# Design review: an antibody Fv against a HicB-like antitoxin domain

The target is a Planctomycetota protein containing a HicB-like antitoxin domain, of the kind found in toxin-antitoxin systems.

Target sequence: MQTFTVTIAKGEKFYIAQCKEHSNCFTQGKTIEEAIHNIKEVIELILEIKKPKIKVVLKEALVNAL

Starting Fv: VH: EVQLVQSGAEVKKPGESLKISCKGSGYTDPNAFDGWVRQMPGKGLEWMGIIYILTSMTRYSPSFQGQVTISADKSITTAYLQWSSLKASDTAMYYCARRPAKRSTLEFPLWGQGTLVTVSS VL: DIVMTQTPLSSPVTLGQPASISCRSSQSLLDDDGNNLLSWLQQRPGQPPRLLIYEASNRASGVPDRFSGSGAGTDFTLKISRVEAEDVGVYYCMQLYQSPFTFGGGTKVEIK

Folding the sequences together gives this model.
Amino acid sequence: MQTFTVTIAKGEKFYIAQCKEHSNCFTQGKTIEEAIHNIKEVIELILEIKKPKIKVVLKEALVNAL
Amino acid sequence: EVQLVQSGAEVKKPGESLKISCKGSGYTDPNAFDGWVRQMPGKGLEWMGIIYILTSMTRYSPSFQGQVTISADKSITTAYLQWSSLKASDTAMYYCARRPAKRSTLEFPLWGQGTLVTVSS
Amino acid sequence: DIVMTQTPLSSPVTLGQPASISCRSSQSLLDDDGNNLLSWLQQRPGQPPRLLIYEASNRASGVPDRFSGSGAGTDFTLKISRVEAEDVGVYYCMQLYQSPFTFGGGTKVEIK
């Protein structure tokens, strides 16, 4: 089963989740948890992959701000 | 309460183009999936495809791939179904169904009122 | 494609009596979390489809408790404990387990 690399970055109002393997597969969320939930649903429904395995990578700027 | 409002009934001739719409009314979030369903006269339901409104990523059922275009305008939380050249066999009722991305369960709780498309010479 | 087979095609029912509708899938709809990805829809005459049941057994918001869903894997049942006049229409099962999503052929419930 394929593992997807999802990068999380902080935008102005939302966290942005971007799938590395599919550049047009991205979403946003008010929290990191919401963005992760949303990207899994996009992968599942649009890419037709049940229960996608996700590796979450926080962008450097986000990690430093925590 | 959120409702889906579809554009009005259409009477067309073969070869003409058409774009019908499905807009969320009230409080709407473009973090949503919109699916399109065809119901031919006197027949059951057929899934045509799905779009993630926020990004316009789409997935078509194989029998509809290349036959229609599904698109969205996230700024008004509206999805579209479009034909470049209508055929008489496109005569049907078309429903949109919508699923907010934040749900924990897989279902389509919202359905539009339908758009009747009649294609005849 | 997952083939969904509904029976009966027509279910004439006396008011106040129960109705039972069967749906069978060509493969299991059970996901890895133990959820059966099967919805039931109601379409009243001249109206759009309406979600009744999701994940085989959960009633959607606003759906009366006389509607209940059961079953697992490949065999599913929708029951109406006491049919009312407003329950006339066509009922569809719909699988959400894999694309393309597919529907059963429909079961017409009518008052005899």
């Amino acid at each position: 089963m394929q593992t997807f690399t999802v990068t999380i970055a902080k935008g102005e109002k939302f966290y942005i989740a971007q799938c590395k393997e599919h550049s047009n597969c991205f979403t946003q969320g008010k929290t990191i948890e919401e963005a992760i939930h949303n990207i899994k649903e996009v992968i599942e429904l649009i890419l037709e992959i049940k229960k996608p395995k996700i590796k979450v990578v926080l962008k450097e700027a986000l990690v430093n701000a925590l | 309460e959120v409702q889906l409002v579809q554009s009005g009934a259409e009477v067309k001739k073969p070869g003409e183009s058409l774009k019908i719409s499905c807009k969320g009314s009230g409080y709407t979030d473009p973090n949503a999936f919109d699916g399109w369903v065809r119901q031919m006269p006197g027949k059951g339901l057929e899934w045509m495809g799905i779009i993630y409104i926020l990004t316009s990523m789409t997935r078509y059922s194989p029998s509809f791939q290349g036959q229609v275009t599904i698109s969205a305008d996230k700024s008004i939380t509206t999805a579209y179904l479009q034909w470049s050249s209508l055929k008489a066999s496109d005569t049907a009722m078309y429903y949109c169904a919508r699923r907010p991305a934040k749900r924990s369960t897989l279902e389509f709780p919202l359905w539009g009122q339908g758009t009747l498309v009649t294609v005849s010479s | 494609d997952i083939v969904m087979t509904q029976t009966p095609l027509s279910s004439p029912v006396t008011l106040g009596q129960p109705a039972s509708i069967s749906c069978r899938s060509s493969q299991s709809l059970l996901d890895d979390d133990g959820n059966n990805l099967l919805s039931w829809l109601q379409q009243r005459p001249g109206q759009p489809p309406r979600l009744l049941i999701y994940e085989a057994s959960n009633r959607a918001s606003g759906v009366p408790d006389r509607f209940s869903g059961s079953g697992a894997g490949t065999d599913f049942t929708l029951k109406i404990s006491r049919v009312e006049a407003e329950d006339v229409g066509v009922y569809y099962c719909m699988q959400l387990y894999q694309s393309p999503f597919t529907f059963g052929g429909g079961t017409k419930v009518e008052i005899k």

The site combines a helical stretch (H37, N38, E41, V42, L45, I46, L47), a strand (F26, T27, Q28) and adjoining loops (N24, C25, E48, K50, K51). Binder residues always carry VH or VL, and unprefixed residues are the target's. Numbering runs sequentially along each chain and follows no antibody scheme. All structures and effects on binding here are computed predictions, not measurements.

Each round edits the working design, meaning the best variant so far.

## CDR-H3 and CDR-L1 at the charged residues

Round 1 makes the edits VH R99K/A101G. VH R99 forms a salt bridge with E41, while VH A101 only grazes H37, N38 and E41. The computed verdict on this variant is beneficial, and both edits enter the working design.

VH K99 keeps the salt bridge, and VH G101 stays in faint contact with N38 and E41. A slimmer cation or a more flexible loop may fit the helix better, but the contacts hardly change and neither edit can be credited alone.

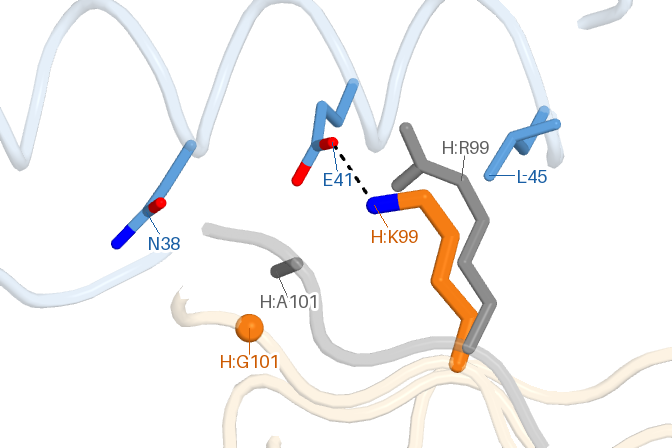
VH R99K/A101G beside N38, E41 and L45, with old side chains in gray, new ones in orange and target residues in blue. Here and below, any dashes link polar atoms that lie close in one sampled model; the text follows the consensus of the predictions, so the two can differ.

Round 2 tries VL D32W, replacing an aspartate that just reaches K51. Predicted affinity seems about the same as the working design's, so the edit is not kept. VL W32 does lie against K51, but covering a flexible, probably exposed lysine may be worth little.

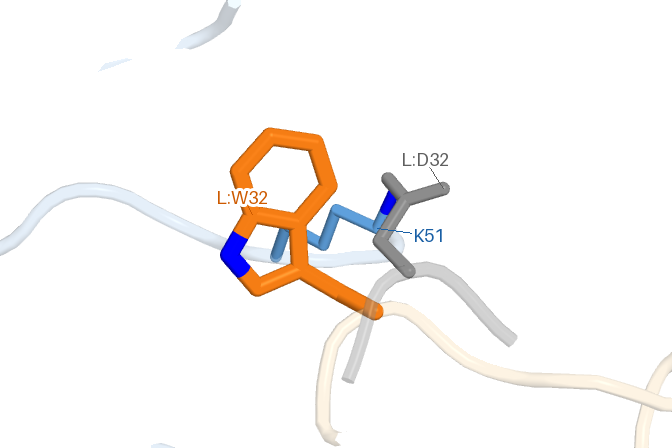
VL D32W beside K51.

## The strand and the hydrophobic helix face

Round 3 tries VH Y52M in CDR-H2. The tyrosine hydrogen-bonds to T27 and rests against T27, V42 and I46, spanning strand and helix. In terms of modelled binding, this is a step backward, and the tyrosine stays.

VH M52 still meets T27 and V42 but loses the hydrogen bond and I46, while VH L54 gains contact with F26. A flexible thioether probably cannot stand in for a rigid ring with a polar tip.

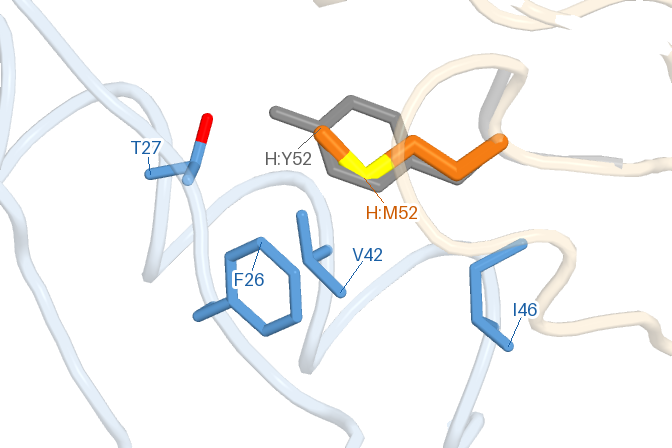
VH Y52M among F26, T27, V42 and I46.

Round 4 tries VH L106I, at a CDR-H3 leucine that sits against L45. With the edit in place, the predicted interaction persists essentially unaltered, and the working design keeps leucine. VH I106 only brushes E44 and L45, which suggests that close packing from this position matters little.

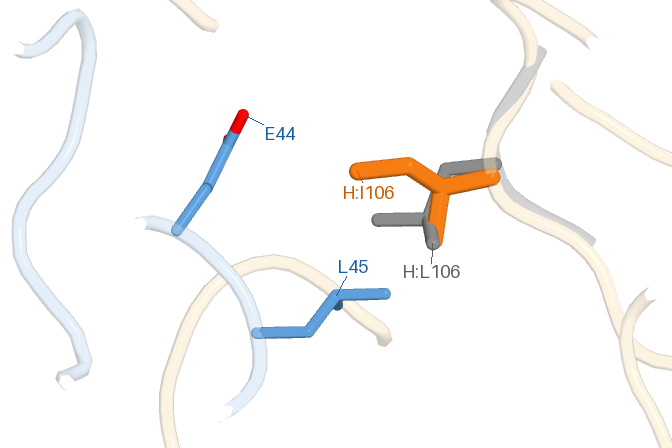
VH L106I beside E44 and L45.

Round 5 combines VH Y52D/T58S. VH Y52 links T27 to V42 and I46, whereas VH T58 makes only marginal contact with I46. Against the working design, the pair is predicted to leave a far poorer binder and is dropped.

VH D52 retains only I46, and VH S58 remains as peripheral as the threonine. The aspartate is the likelier cause, since it puts a charge beside nonpolar side chains, though this round does not separate the edits.

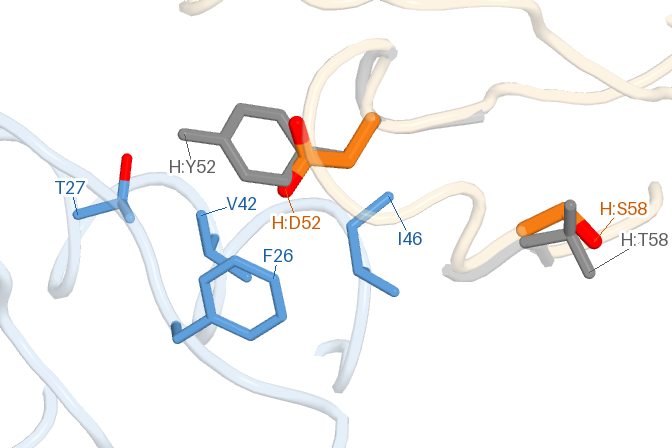
VH Y52D/T58S with F26, T27, V42 and I46.

## CDR-H1 and CDR-L3 along the helix and the following loop

Round 6 pairs VH F33K/VL Y97F. VH F33 covers E41, V42, L45 and I46, and VL Y97 lies against K50 and forms a backbone hydrogen bond to it. The predicted verdict is strongly detrimental, and neither edit is kept.

The variant cannot be placed reliably on the target, so its contacts are unknown. Exchanging an aromatic ring for a charge on the hydrophobic face is a plausible cause, but a share for VL Y97F cannot be excluded.

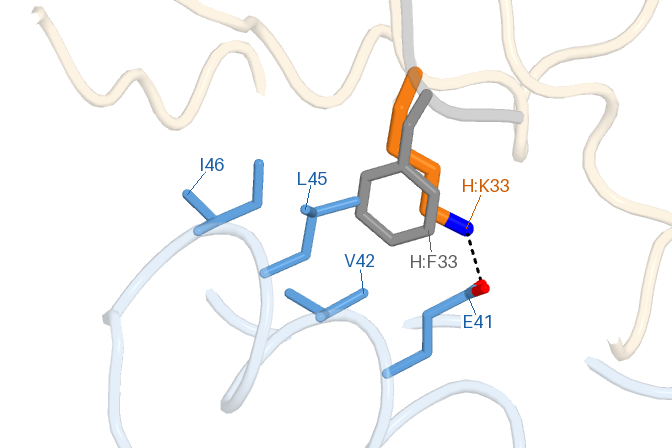
VH F33K with E41, V42, L45 and I46.

Round 7 tries VL F101W, where the CDR-L3 phenylalanine scarcely reaches L45. The variant's predicted affinity appears far higher, and it becomes the working design.

VL W101 now packs against L45. VH R59 also moves its hydrogen bond from the backbone of I46 to that of L45 and gains packing with I46. The larger indole probably fills space that phenylalanine leaves open, and the arginine's adjustment may add to the gain.

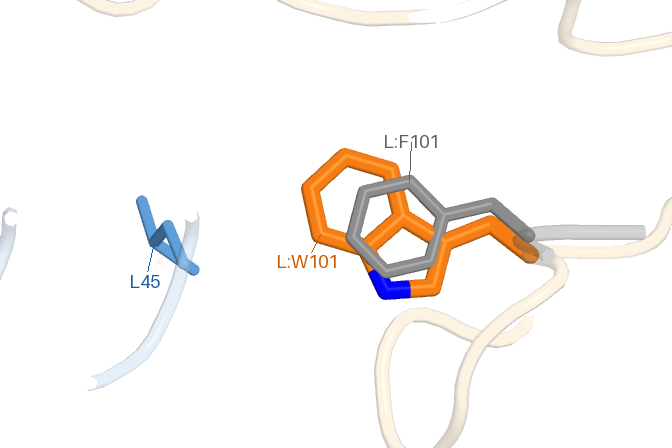
VL F101W beside L45.

Round 8 tries VL S99G, removing a serine that hydrogen-bonds to E48. For predicted binding this is neither a gain nor a loss, so serine stays.

VL G99 hardly contacts E48. Elsewhere VH K102 gains a salt bridge with E34, while VH N31 and VH R59 lose their hydrogen bonds to the backbones of Q28 and L45, respectively. These changes may cancel, or each may be minor.

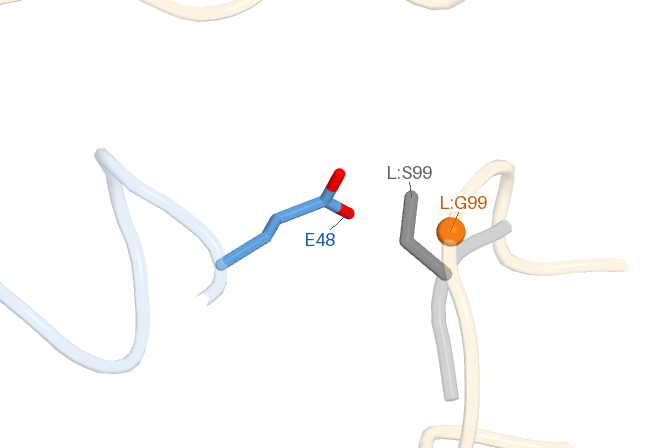
VL S99G beside E48.

## CDR-H2 and CDR-H3 across strand and helix

Round 9 tests VH Y52D alone, again replacing the ring that contacts T27, V42 and I46. Once it is introduced, the modelled interaction weakens sharply, and the edit is set aside.

VH D52 touches only I46, VH L54 picks up F26, and VL Y97 loses its packing with K50. Aspartate is thus enough for a large loss without VH T58S. It probably fares worse than methionine because it is both shorter and charged.

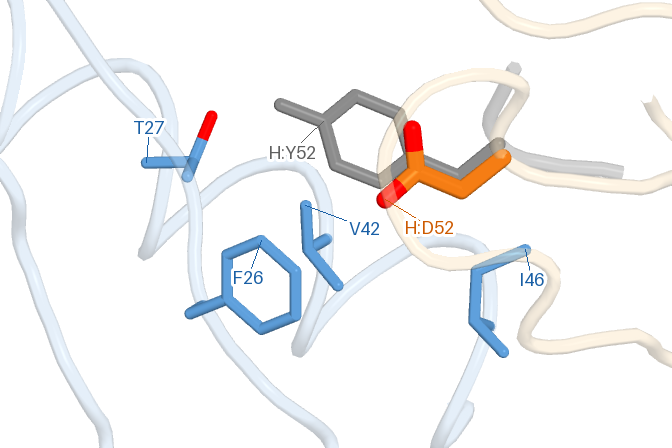
VH Y52D among F26, T27, V42 and I46.

Round 10 tries VH K102G. This CDR-H3 lysine rests on E34 and lies close to the like charge of K30. The edit is predicted to make a better binder and is carried forward.

The backbone of VH G102 hydrogen-bonds to E41, although VH N31 loses its bonds to T27 and the Q28 backbone. Relief of charge repulsion, together with the freedom to bring the backbone toward the helix, may explain the gain.

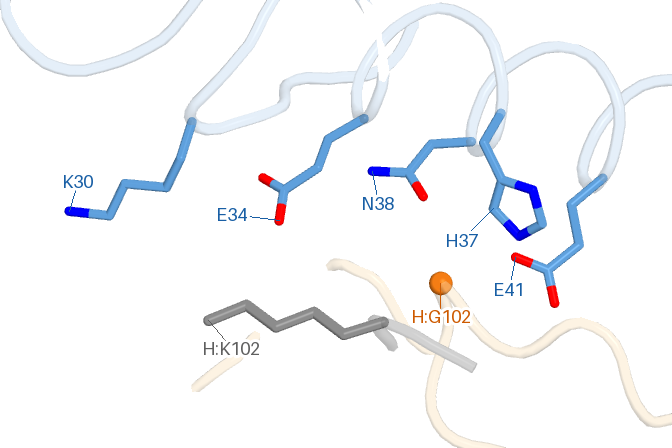
VH K102G with K30, E34, H37, N38 and E41.

Round 11 tries VH Y52F, which removes just the hydroxyl from the tyrosine bonded to T27. The computed verdict is detrimental, and the working design keeps tyrosine.

VH F52 preserves the packing with T27, V42 and I46 but lacks the hydrogen bond. VH N31 regains its bonds to the strand, and VH L54 trades Q28 for F26. Since the ring's contacts survive, the hydroxyl itself appears to matter.

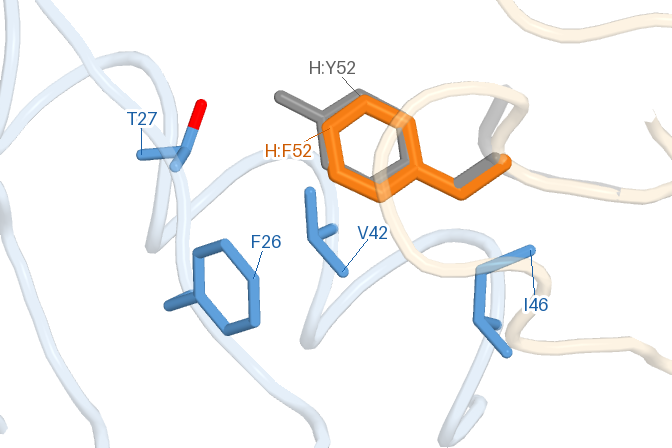
VH Y52F among F26, T27, V42 and I46.

## CDR-H2 and CDR-L3 at T27 and E48

Round 12 combines VH Y52D/VL S99G, replacing the hydrogen-bond partners of T27 and E48, respectively. Expected affinity is far lower than the working design's, and the pair is discarded.

VH D52 again keeps only I46, while VL G99 bonds to E48 through its backbone. VL D33 loses its salt bridge with K51. New contacts from VH N31 to T27, VH L54 to F26 and the VH G102 backbone to N38 apparently fail to compensate. The result resembles that of the aspartate alone.

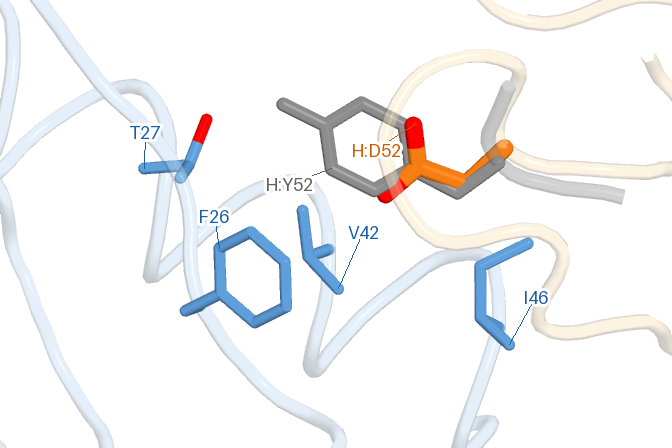
VH Y52D with F26, T27, V42 and I46.

Round 13 applies VL S99G alone to the current working design, where the serine still bonds to E48. In terms of computed binding it is neither better nor worse, and it is not adopted.

The glycine backbone takes over the bond to E48. Together with round 8, this suggests that the serine side chain is dispensable and that the loss in round 12 comes from VH Y52D.

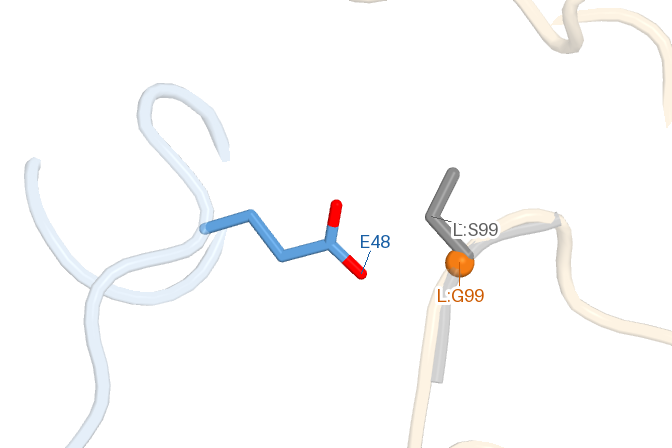
VL S99G next to E48.

## The heavy chain from the N24 loop to E48

Round 14 tries VH T55S. The threonine hydrogen-bonds to the N24 backbone and leans on F26. After the edit the predicted interaction holds about steady, and threonine stays. VH S55 makes the same contacts, so the methyl group probably adds little.

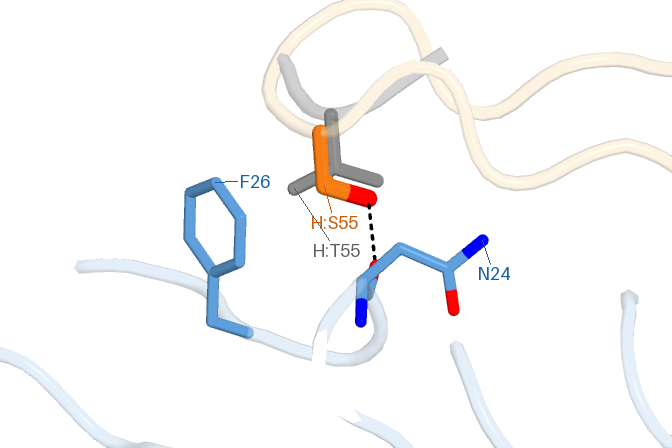
VH T55S beside N24 and F26.

Round 15 tries VH F33R, at the ring lying over E41, V42, L45 and I46. It is predicted to leave a much poorer binder and is not kept.

As in round 6, no dependable binding geometry emerges, this time from a single edit. Although E41 offers a possible charge partner, the mostly hydrophobic patch seems to accommodate a cation poorly.

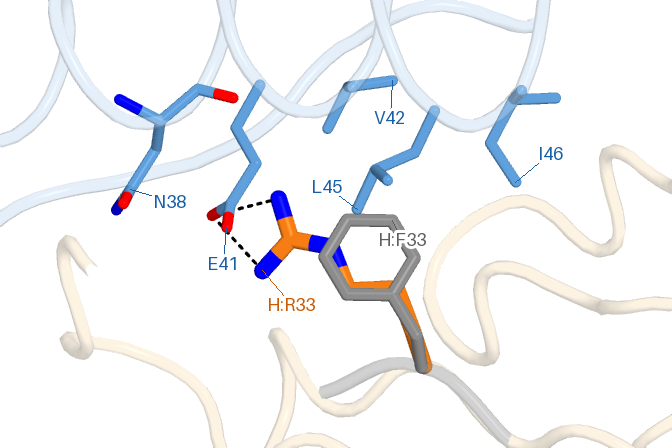
VH F33R with N38, E41, V42, L45 and I46.

Round 16 tries VH R59Y. The arginine forms a salt bridge with E48, hydrogen-bonds to the L45 backbone and lies against I46 and E48. The modelled verdict is detrimental, so arginine remains.

VH Y59 keeps the packing and hydrogen-bonds to E48, and VL S99 gains packing with E48. The salt bridge and the backbone bond are gone, however. A neutral hydroxyl is probably a weaker partner than guanidinium for this acidic end of the helix.

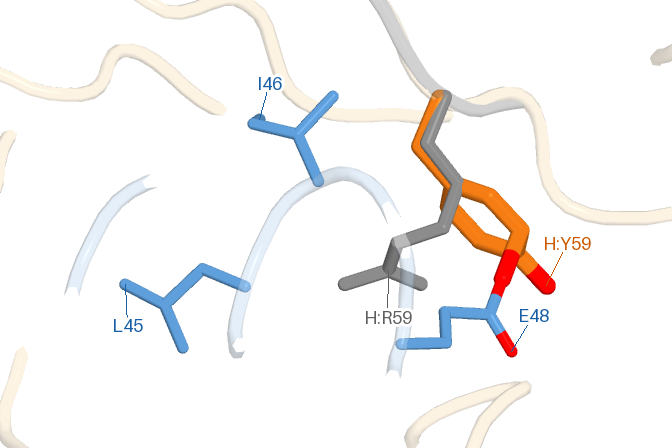
VH R59Y beside L45, I46 and E48.

## The whole interface

The best design overall is the working design from round 10, carrying VH R99K/A101G/K102G and VL F101W. It is predicted to bind far better than the starting Fv, and its interface is modelled with confidence.

Final Fv: VH: EVQLVQSGAEVKKPGESLKISCKGSGYTDPNAFDGWVRQMPGKGLEWMGIIYILTSMTRYSPSFQGQVTISADKSITTAYLQWSSLKASDTAMYYCARKPGGRSTLEFPLWGQGTLVTVSS VL: DIVMTQTPLSSPVTLGQPASISCRSSQSLLDDDGNNLLSWLQQRPGQPPRLLIYEASNRASGVPDRFSGSGAGTDFTLKISRVEAEDVGVYYCMQLYQSPWTFGGGTKVEIK

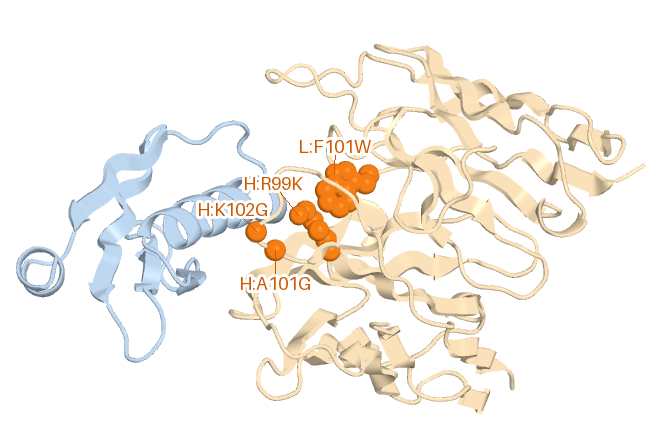
The whole final complex, with the target in pale blue, the binder in pale orange and side chains that differ from the start as orange spheres.

The predictions favor aromatic cover for the hydrophobic face formed by V42, L45 and I46. That means phenylalanine at VH 33, tryptophan at VL 101 to reach L45, and tyrosine at VH 52, whose hydroxyl also engages T27. VH I50 and VH M57 add nonpolar contact but are untested.

Around that core, they favor arginine at VH 59 for E48 and the L45 backbone, and glycine over lysine at VH 102, near K30. Lysine at VH 99, facing E41, and glycine at VH 101 are supported only as a pair. VH 55, VH 106, VL 32 and VL 99 tolerate the substitutions tried without predicted benefit.

The changes to avoid are, above all, a positive charge at VH 33 or aspartate at VH 52, followed by loss of the VH Y52 hydroxyl or replacement of VH R59 with a neutral residue such as tyrosine.